# An antibody Fv against an IS110 family transposase

The target, an IS110 family transposase from Alphaproteobacteria (possibly a single domain of it): MGEHISFVGLDVHKATIAVCVAEAGRDGEVRFVGEIPNDPVALDRLAARLGRGGRALRFVYEAGPCGYGVYRHLRSRGHECVVVART

The starting Fv: VH: EVQLVESGGGLVQPGGSLRLSCAASGFTLSNYGMHWVRQAPGKGLEWVAYIYARSGTTSYADSVKGRFTISADTSKNTAYLQMNSLRAEDTAVYYCARGGIFRFGSGPPVSSGYFAYWGQGTLVTVSS VL: DIQMTQSPSSLSASVGDRVTITCRASQSDFSWLAWYQQKPGKAPKLLIYSHDKLQSGVPSRFSGSRSGTDFTLTISSLQPEDFATYYCQQYFDYDYTFGQGTKVEIK

Predicted starting complex, target first:
Amino acid sequence: MGEHISFVGLDVHKATIAVCVAEAGRDGEVRFVGEIPNDPVALDRLAARLGRGGRALRFVYEAGPCGYGVYRHLRSRGHECVVVART
Amino acid sequence: EVQLVESGGGLVQPGGSLRLSCAASGFTLSNYGMHWVRQAPGKGLEWVAYIYARSGTTSYADSVKGRFTISADTSKNTAYLQMNSLRAEDTAVYYCARGGIFRFGSGPPVSSGYFAYWGQGTLVTVSS
Amino acid sequence: DIQMTQSPSSLSASVGDRVTITCRASQSDFSWLAWYQQKPGKAPKLLIYSHDKLQSGVPSRFSGSRSGTDFTLTISSLQPEDFATYYCQQYFDYDYTFGQGTKVEIK
Repeated sequence: MGEHISFVGLDVHKATIAVCVAEAGRDGEVRFVGEIPNDPVALDRLAARLGRGGRALRFVYEAGPCGYGVYRHLRSRGHECVVVART
Repeated sequence: EVQLVESGGGLVQPGGSLRLSCAASGFTLSNYGMHWVRQAPGKGLEWVAYIYARSGTTSYADSVKGRFTISADTSKNTAYLQMNSLRAEDTAVYYCARGGIFRFGSGPPVSSGYFAYWGQGTLVTVSS
Repeated sequence: DIQMTQSPSSLSASVGDRVTITCRASQSDFSWLAWYQQKPGKAPKLLIYSHDKLQSGVPSRFSGSRSGTDFTLTISSLQPEDFATYYCQQYFDYDYTFGQGTKVEIK
């Protein structure tokens, strides 16, 4: 009920971003929610759609050839975003 | 092997109630999203409801909100659809379906919203 | 809210014909789509997922493609057993929307 935190996993490629969402809690489902274009407008629309109902979003993606552009954009909009190293 | 078997359909009067069951085998039900999809006679497919039994998360189509309740009993590996305040437009074959999987990055597979596994369906007729 | 407009609603074709069925999404941001075949009295059968991935056991004459908001199911050489109704389905978050269906008649 109170605060709702969702972790938004991004698989960032040159033209597209695949999106999954993990609900908070140890039993929360991790689900694929869709693929969007790799551009700032699509990212903003994604964040707005997933954040409906007061849900707090925390974005995560693996560093790769596309670098930190997505990170910088999400941070400029005030979203939490973490870029993790490839394992 | 994955199998889904629906039961509990039948004839019911408007305003009545009915409970459908979906017995799952070949997989652990609580590890997947479970869905009900219905099809009125001669009509197309309509998604109805979803549950993720591990967390208890549910979602419903607007056409059934407040009247239908999806649930699961993980000890019986079975999902249920409780249908109350039934209307003539609820007449349909009701299918149980399991969500698919998607490989995301380098991590483990995650659930997806396509339906690779379907039951045979159970007919619900709402008629005076 | 994503709406799916499927066309045509029905078609007639001869064995061996190439058949295409189109599903148009109301928004271009969301590109994950499945195609199903349904024969009378049977449950739907998954053909294509992720708009272009062929499900195991489905004949290779079936293929899927995407151009912008237009998703296409193609049957390269129609067979008698392909008489059925075909549905597209988008899936984004908890929004599981089917197209209205396309009935394929062999004649």

The site spanned a β-sheet face, an acidic loop around Asp27 and Glu29, and a helix bearing Arg45 and Arg49. CDR-H3 lay against the sheet, CDR-H2 met the loop, and the light chain reached from Arg31 to the helix. Binder residues carry the prefix H: or L:, target residues carry none, and numbering runs sequentially along each chain.

Every structure and every effect on binding described here came from computation, not experiment.

## Around the acidic loop

The first design combined H:Ser106Arg with L:Tyr94Phe and was predicted to bind about as well as the starting Fv. H:Arg106 formed a salt bridge with Glu62 where serine had made no lasting contact, but it also approached the like-charged Arg86. L:Phe94 still lay against Arg31 but lacked the hydroxyl that had hydrogen-bonded to it. Gains and losses may have cancelled, and the starting Fv remained the running best.

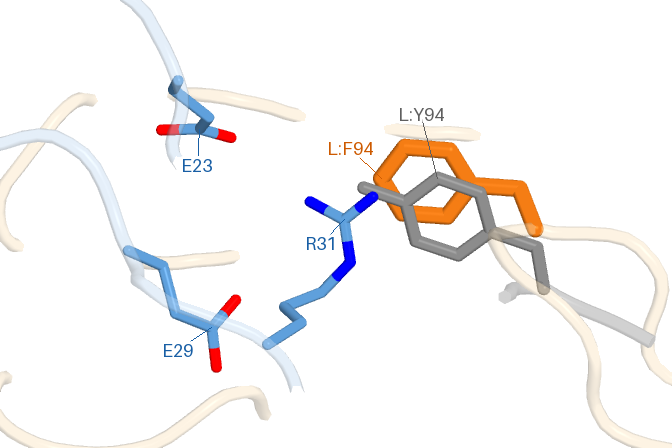
L:Tyr94Phe with Glu23, Glu29 and Arg31, showing the old side chain in gray, the new one in orange and target residues in blue. Only one of the repeated predictions is pictured each time, with dashes for its possible hydrogen bonds; the text follows the consensus of the predictions, so the two can differ.

With H:Tyr50Glu, H:Tyr52Trp and H:Thr57Ile included, the binder was expected to track the running best closely. H:Tyr50 had hydrogen-bonded to Glu29, whereas glutamate, a poor partner for another acid, found no contact. The larger H:Trp52 covered Arg31 as well as Glu29, and H:Ile57 reached Glu23. Glu29 lost its bond to H:Ser111 but gained backbone partners in CDR-H2, perhaps in compensation. None of the swaps was kept.

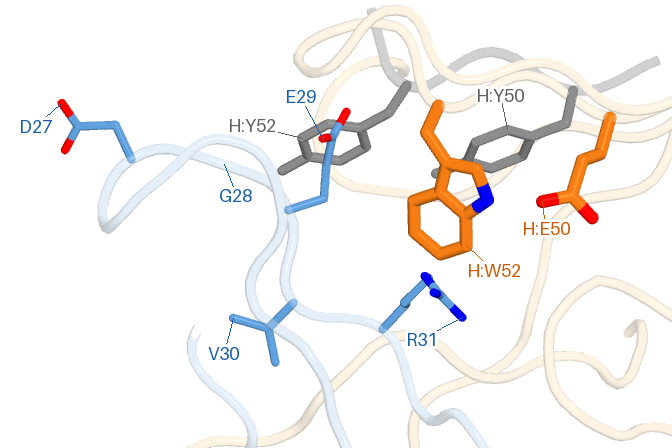
H:Tyr52Trp and H:Tyr50Glu with the target stretch from Asp27 to Arg31.

When H:Tyr52Arg, H:Arg54Trp and H:Phe102His were applied, predicted binding went down, and the design was dropped. The original residues had rested against Glu29, Asp27 and Phe32, respectively. The variant could not be placed reliably on the target, so its contacts offered no explanation.

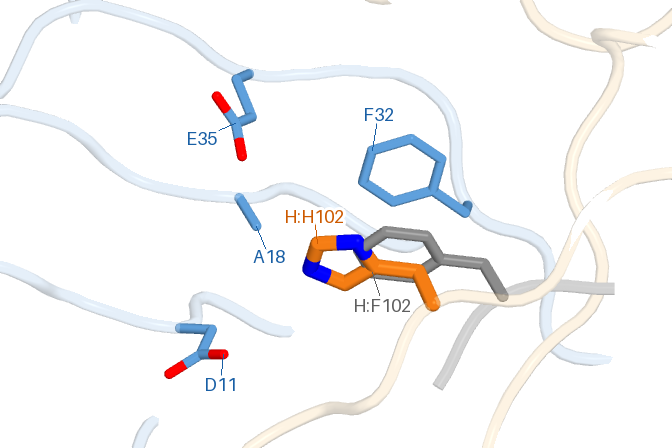
H:Phe102His with Asp11, Ala18, Phe32 and Glu35.

## The helix and the strand edge

Once L:Phe30Gln was in the sequence, computed affinity was essentially unchanged. Phenylalanine had leaned on Ile36 and Arg49. Glutamine kept Ile36, touched Arg45 and hydrogen-bonded to the backbone of Ala42, suggesting that this partly polar spot did not require a ring. Phenylalanine stayed.

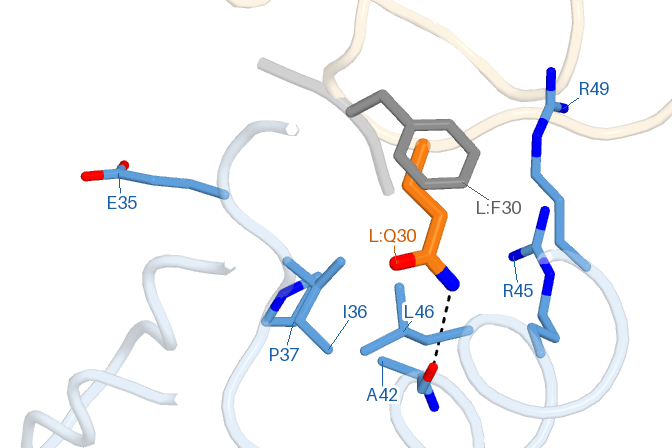
L:Phe30Gln with Ile36, Ala42, Arg45, Arg49 and neighboring residues.

Next to the running best, the variant carrying L:Asp29Ile and L:Asp95Tyr was predicted to bind worse. L:Asp29 had only grazed Arg45, but L:Asp95 had formed a salt bridge with Arg49, and neither replacement held a contact. Arg31 also lost its polar links to L:Asp93 and L:Tyr94. Removing acids from beside a basic surface was a plausible cause, and both aspartates were retained.

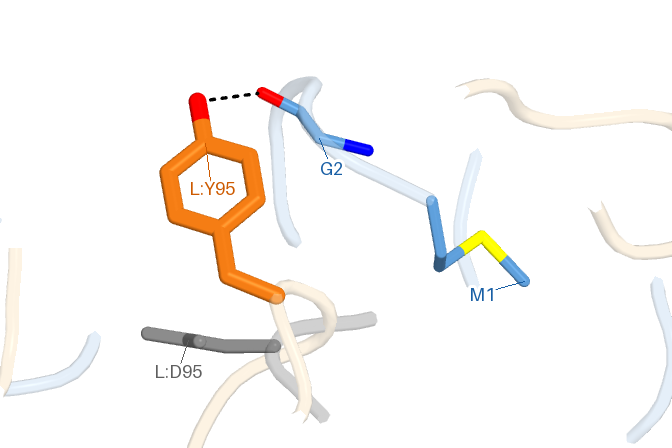
L:Asp95Tyr with target Met1 and Gly2, the old binder superimposed on the new pose.

With H:Tyr52Leu included, the binder was expected to underperform the running best. Tyrosine had lain against Glu29, while the leucine variant yielded no trustworthy pose. Since tryptophan had been tolerated in an earlier combination, the position may have needed a broad aromatic face. The swap was discarded.

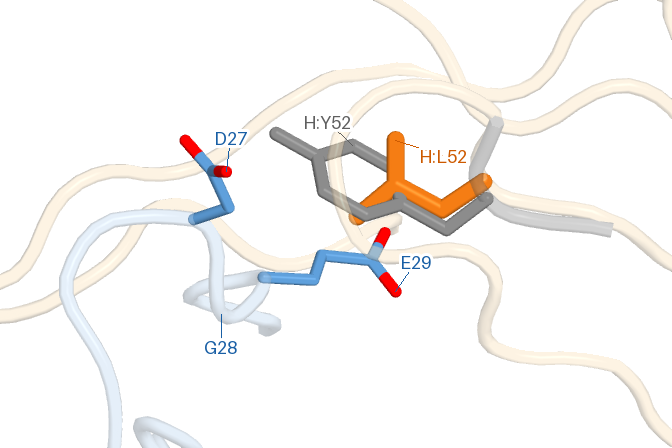
H:Tyr52Leu with Asp27, Gly28 and Glu29, the variant superimposed on the earlier design's pose.

When H:Ser111Thr and L:Ser28Glu were applied, predicted binding went up. Threonine preserved serine's hydrogen bond to Glu29 and its main-chain pairing with Val30 and Phe32, and added a bond to the Val30 backbone. Its β-branched side chain suits such strand-like geometry. L:Glu28 brushed Arg45 where serine had made no contact, and L:Tyr94 gained a bond to Glu29. Either swap could have been responsible, and both entered the running best.

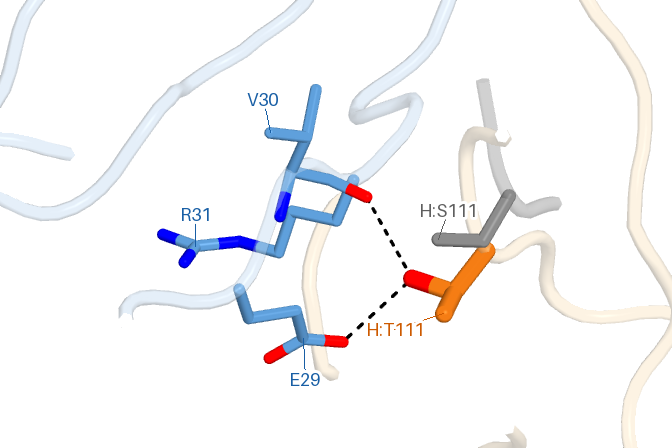
H:Ser111Thr with Glu29, Val30 and Arg31.

## From Glu29 to Gly34

Once H:Tyr52Trp was in the sequence, this time alone, modelled affinity stayed level. Tryptophan covered Glu29 as tyrosine had and added a hydrogen bond to the Asp27 backbone, while L:Asp93 lost its main-chain bond to Val33. Either aromatic residue apparently served, and tyrosine was retained.

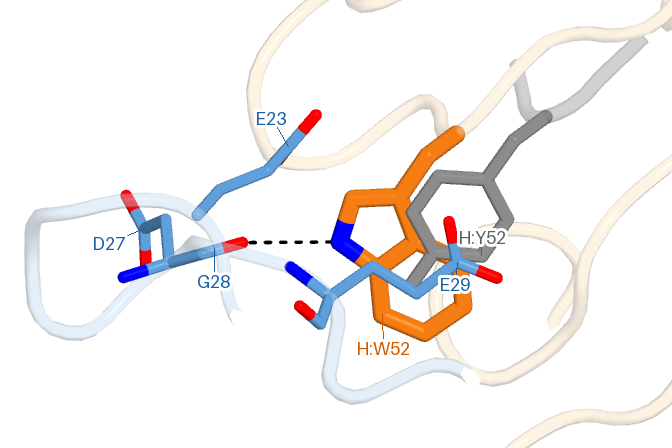
H:Tyr52Trp with Glu23, Asp27, Gly28 and Glu29.

Next to the running best, the L:Tyr94Arg variant was predicted to bind equally well. Tyrosine had hydrogen-bonded to both Glu29 and Arg31. Arginine made a salt bridge with Glu29 and still lay along Arg31, but brought positive charge close to it. Between an acid and a base, attraction probably came at the price of repulsion, and the swap was not adopted.

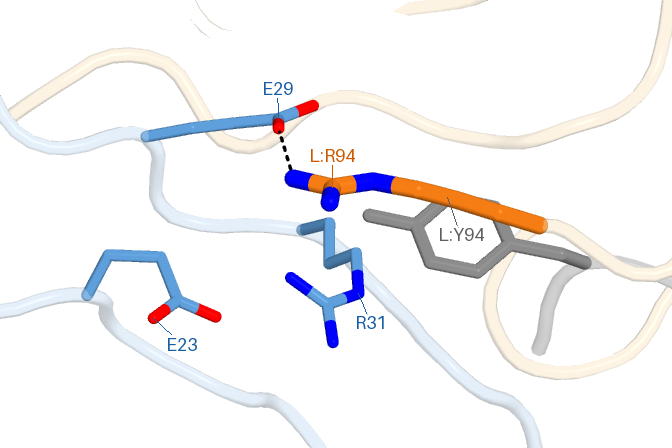
L:Tyr94Arg with Glu23, Glu29 and Arg31.

With H:Ser55Gln and L:Phe92His included, the binder was expected to fall short of the running best. Glutamine, like serine, only skimmed the acidic loop. L:Phe92 had nestled against Val33, Leu46 and Arg49, whereas histidine kept only Arg49, to which it hydrogen-bonded. That bond may have been poor repayment for lost hydrophobic contact, although H:Gln55 could also have contributed. Both swaps were set aside.

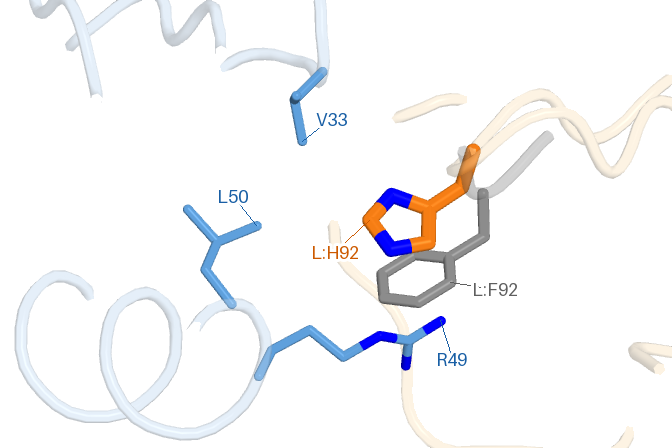
L:Phe92His with Val33, Arg49 and Leu50, the old binder superimposed on the new pose.

When L:Trp32Pro was applied, predicted binding rose. In the running best, tryptophan had touched only Phe32, while the much smaller proline met both Phe32 and Gly34. The heavy chain also gained contacts, H:Phe102 with Ala18 and H:Phe104 with Gly9 and Leu10. Removing bulk, or stiffening CDR-L1, may have let the Fv sit more closely on the sheet. This design became the running best.

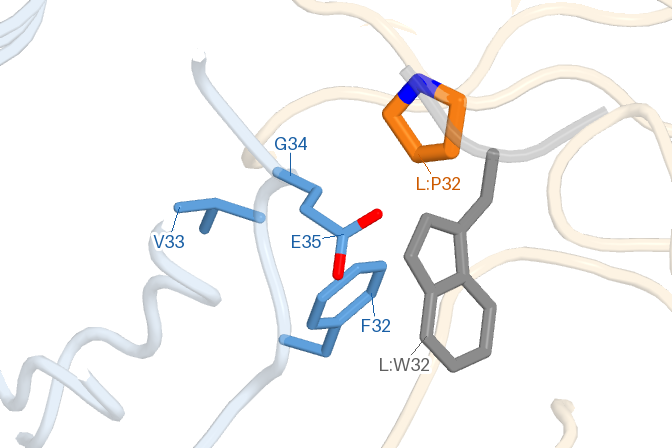
L:Trp32Pro with Phe32, Val33, Gly34 and Glu35.

Once H:Thr111Ser and L:Asp29Glu were in the sequence, computed affinity was lower. Serine reproduced all of threonine's contacts. L:Asp29, however, had by now engaged Arg49 through a salt bridge and a backbone hydrogen bond, and the longer glutamate scarcely met that arginine. L:Tyr94 also lost its bonds to Glu29 and Arg31. The contacts pointed toward side-chain length at L:29, without excluding a role for H:111, and neither swap was kept.

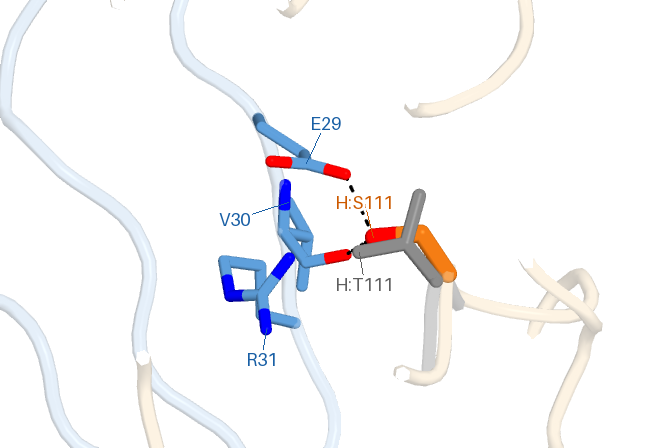
H:Thr111Ser with Glu29, Val30 and Arg31.

## The sheet face and its margins

Next to the running best, the H:Phe102Tyr variant was predicted to bind about equally well. The ring stayed against Phe32 but left Ala18, and the added hydroxyl found no partner. The running best stood.

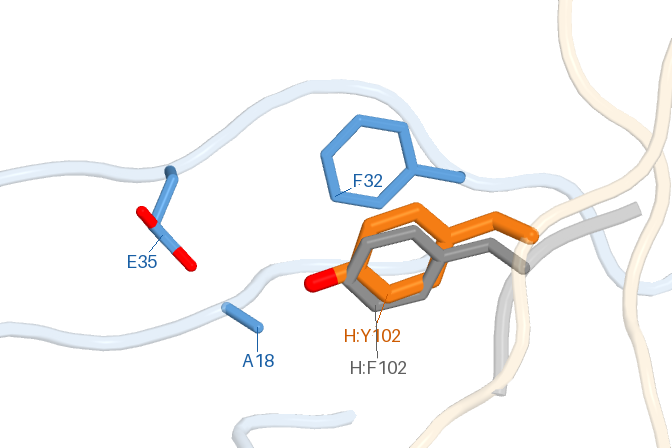
H:Phe102Tyr with Ala18, Phe32 and Glu35.

With H:Ser55Arg included, the binder was expected to trail the running best by a wide margin. Serine had been hydrogen-bonding to Glu23. Arginine merely rested against Gly28 and formed no salt bridge despite the surrounding acids. The position may have had little room for a long side chain, which would also fit the earlier glutamine design. Serine stayed.

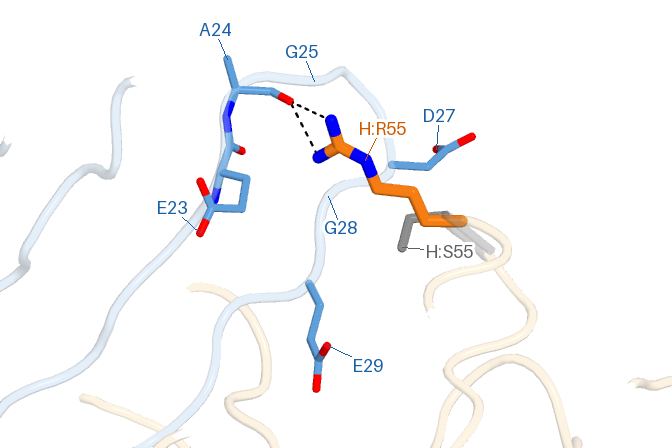
H:Ser55Arg with Glu23, Asp27, Gly28, Glu29 and neighboring residues.

When H:Gly105Arg was applied, predicted binding stayed flat. Glycine had bonded to Asp11 through its backbone. Arginine formed a salt bridge with Asp11 and a hydrogen bond with His13, but came near Arg86, while H:Phe102 lost Ala18 and H:Phe104 lost Gly9 and Leu10. The polar gains seemed to be offset by repulsion and looser packing, and glycine was retained.

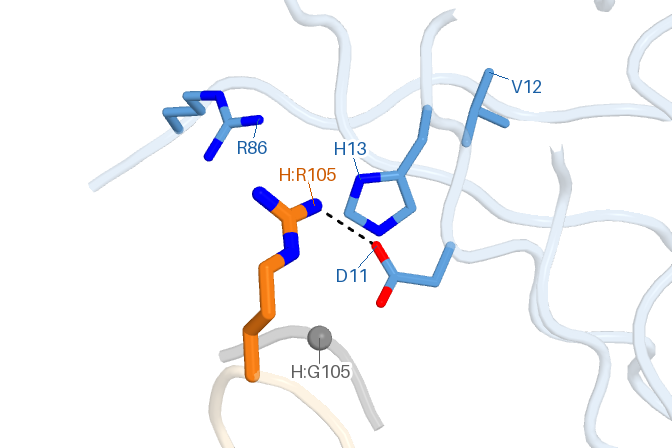
H:Gly105Arg with Asp11, Val12, His13 and Arg86.

Once L:Asp29Thr, L:Asp93Gly and L:Tyr94Ile were in the sequence, modelled affinity was far lower. Threonine gave up the hold on Arg49, glycine lost the salt bridge with Arg31, and isoleucine made none of tyrosine's contacts with Glu29 and Arg31. The blame could not be divided, but loosening both arginines at once probably explained the size of the drop. The design was abandoned.

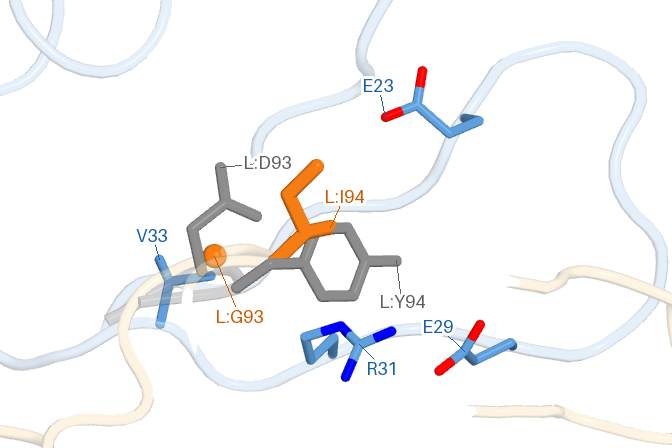
L:Asp93Gly and L:Tyr94Ile with Glu23, Glu29, Arg31 and Val33.

Next to the running best, the variant combining H:Phe102Tyr, H:Gly107Leu and H:Pro108Gly was predicted to bind better. This time H:Tyr102 kept both Ala18 and Phe32 and hydrogen-bonded to Glu35. H:Leu107 lightly touched Cys20 and Val30, which glycine had not, and neither residue at H:108 held a contact. Because the tyrosine alone had made no difference, the other swaps probably mattered, perhaps by reshaping the loop so that its hydroxyl could reach Glu35. All three were carried forward.

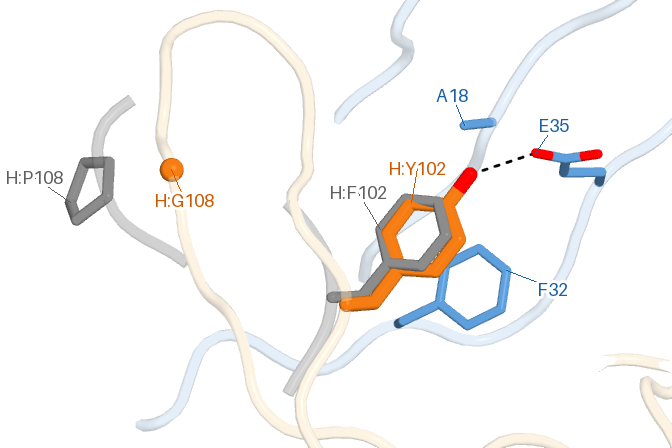
H:Phe102Tyr and H:Pro108Gly with Ala18, Phe32 and Glu35.

## The whole interface

That design was the best overall. It carried H:Phe102Tyr, H:Gly107Leu, H:Pro108Gly, H:Ser111Thr, L:Ser28Glu and L:Trp32Pro, and was predicted to bind far better than the starting Fv, with a confidently modelled interface.

Its sequence: VH: EVQLVESGGGLVQPGGSLRLSCAASGFTLSNYGMHWVRQAPGKGLEWVAYIYARSGTTSYADSVKGRFTISADTSKNTAYLQMNSLRAEDTAVYYCARGGIYRFGSLGPVTSGYFAYWGQGTLVTVSS VL: DIQMTQSPSSLSASVGDRVTITCRASQEDFSPLAWYQQKPGKAPKLLIYSHDKLQSGVPSRFSGSRSGTDFTLTISSLQPEDFATYYCQQYFDYDYTFGQGTKVEIK

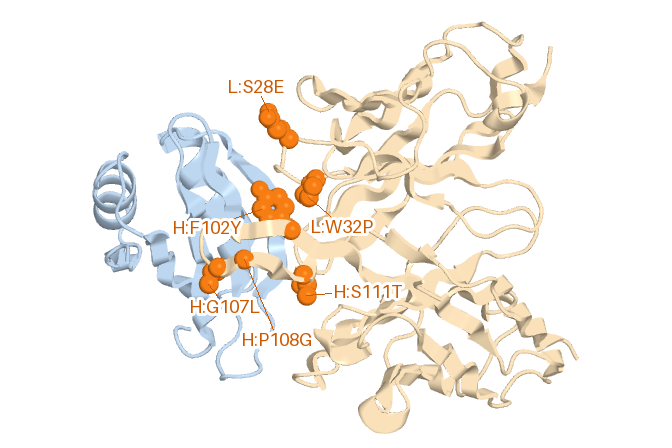
The final complex, with the target in pale blue, the binder in pale orange and side chains that differ from the start as orange spheres.

On the sheet, the predictions favored hydrophobic cover, with H:Phe104 over Gly9 to Asp11 and Ala18 to Cys20, and H:Val110 against Val30 and Phe32, although neither binder position was varied. An aromatic residue at H:102 met Phe32, with tyrosine favored in the company of H:Leu107 and H:Gly108. A small hydroxyl residue at H:111 bonded to Glu29 while its main chain paired with the strand edge, and compact proline outperformed tryptophan at L:32.

On the basic side, the predictions favored aspartates at L:29 and L:95 for Arg49 and at L:93 for Arg31, along with phenylalanine at L:92 against Val33 and the helix leucines. These preferences rested on combined swaps. L:30 accepted a ring or an amide, and L:94 tolerated tyrosine, phenylalanine or arginine, each lying along Arg31. At the acidic loop, the preference was for an aromatic residue at H:52 and serine at H:55.

The predictions argued against leucine at H:52, long side chains at H:55, and stripping or lengthening the light-chain aspartates. Arginines that gained a salt bridge while approaching Arg31 or Arg86 brought no predicted benefit.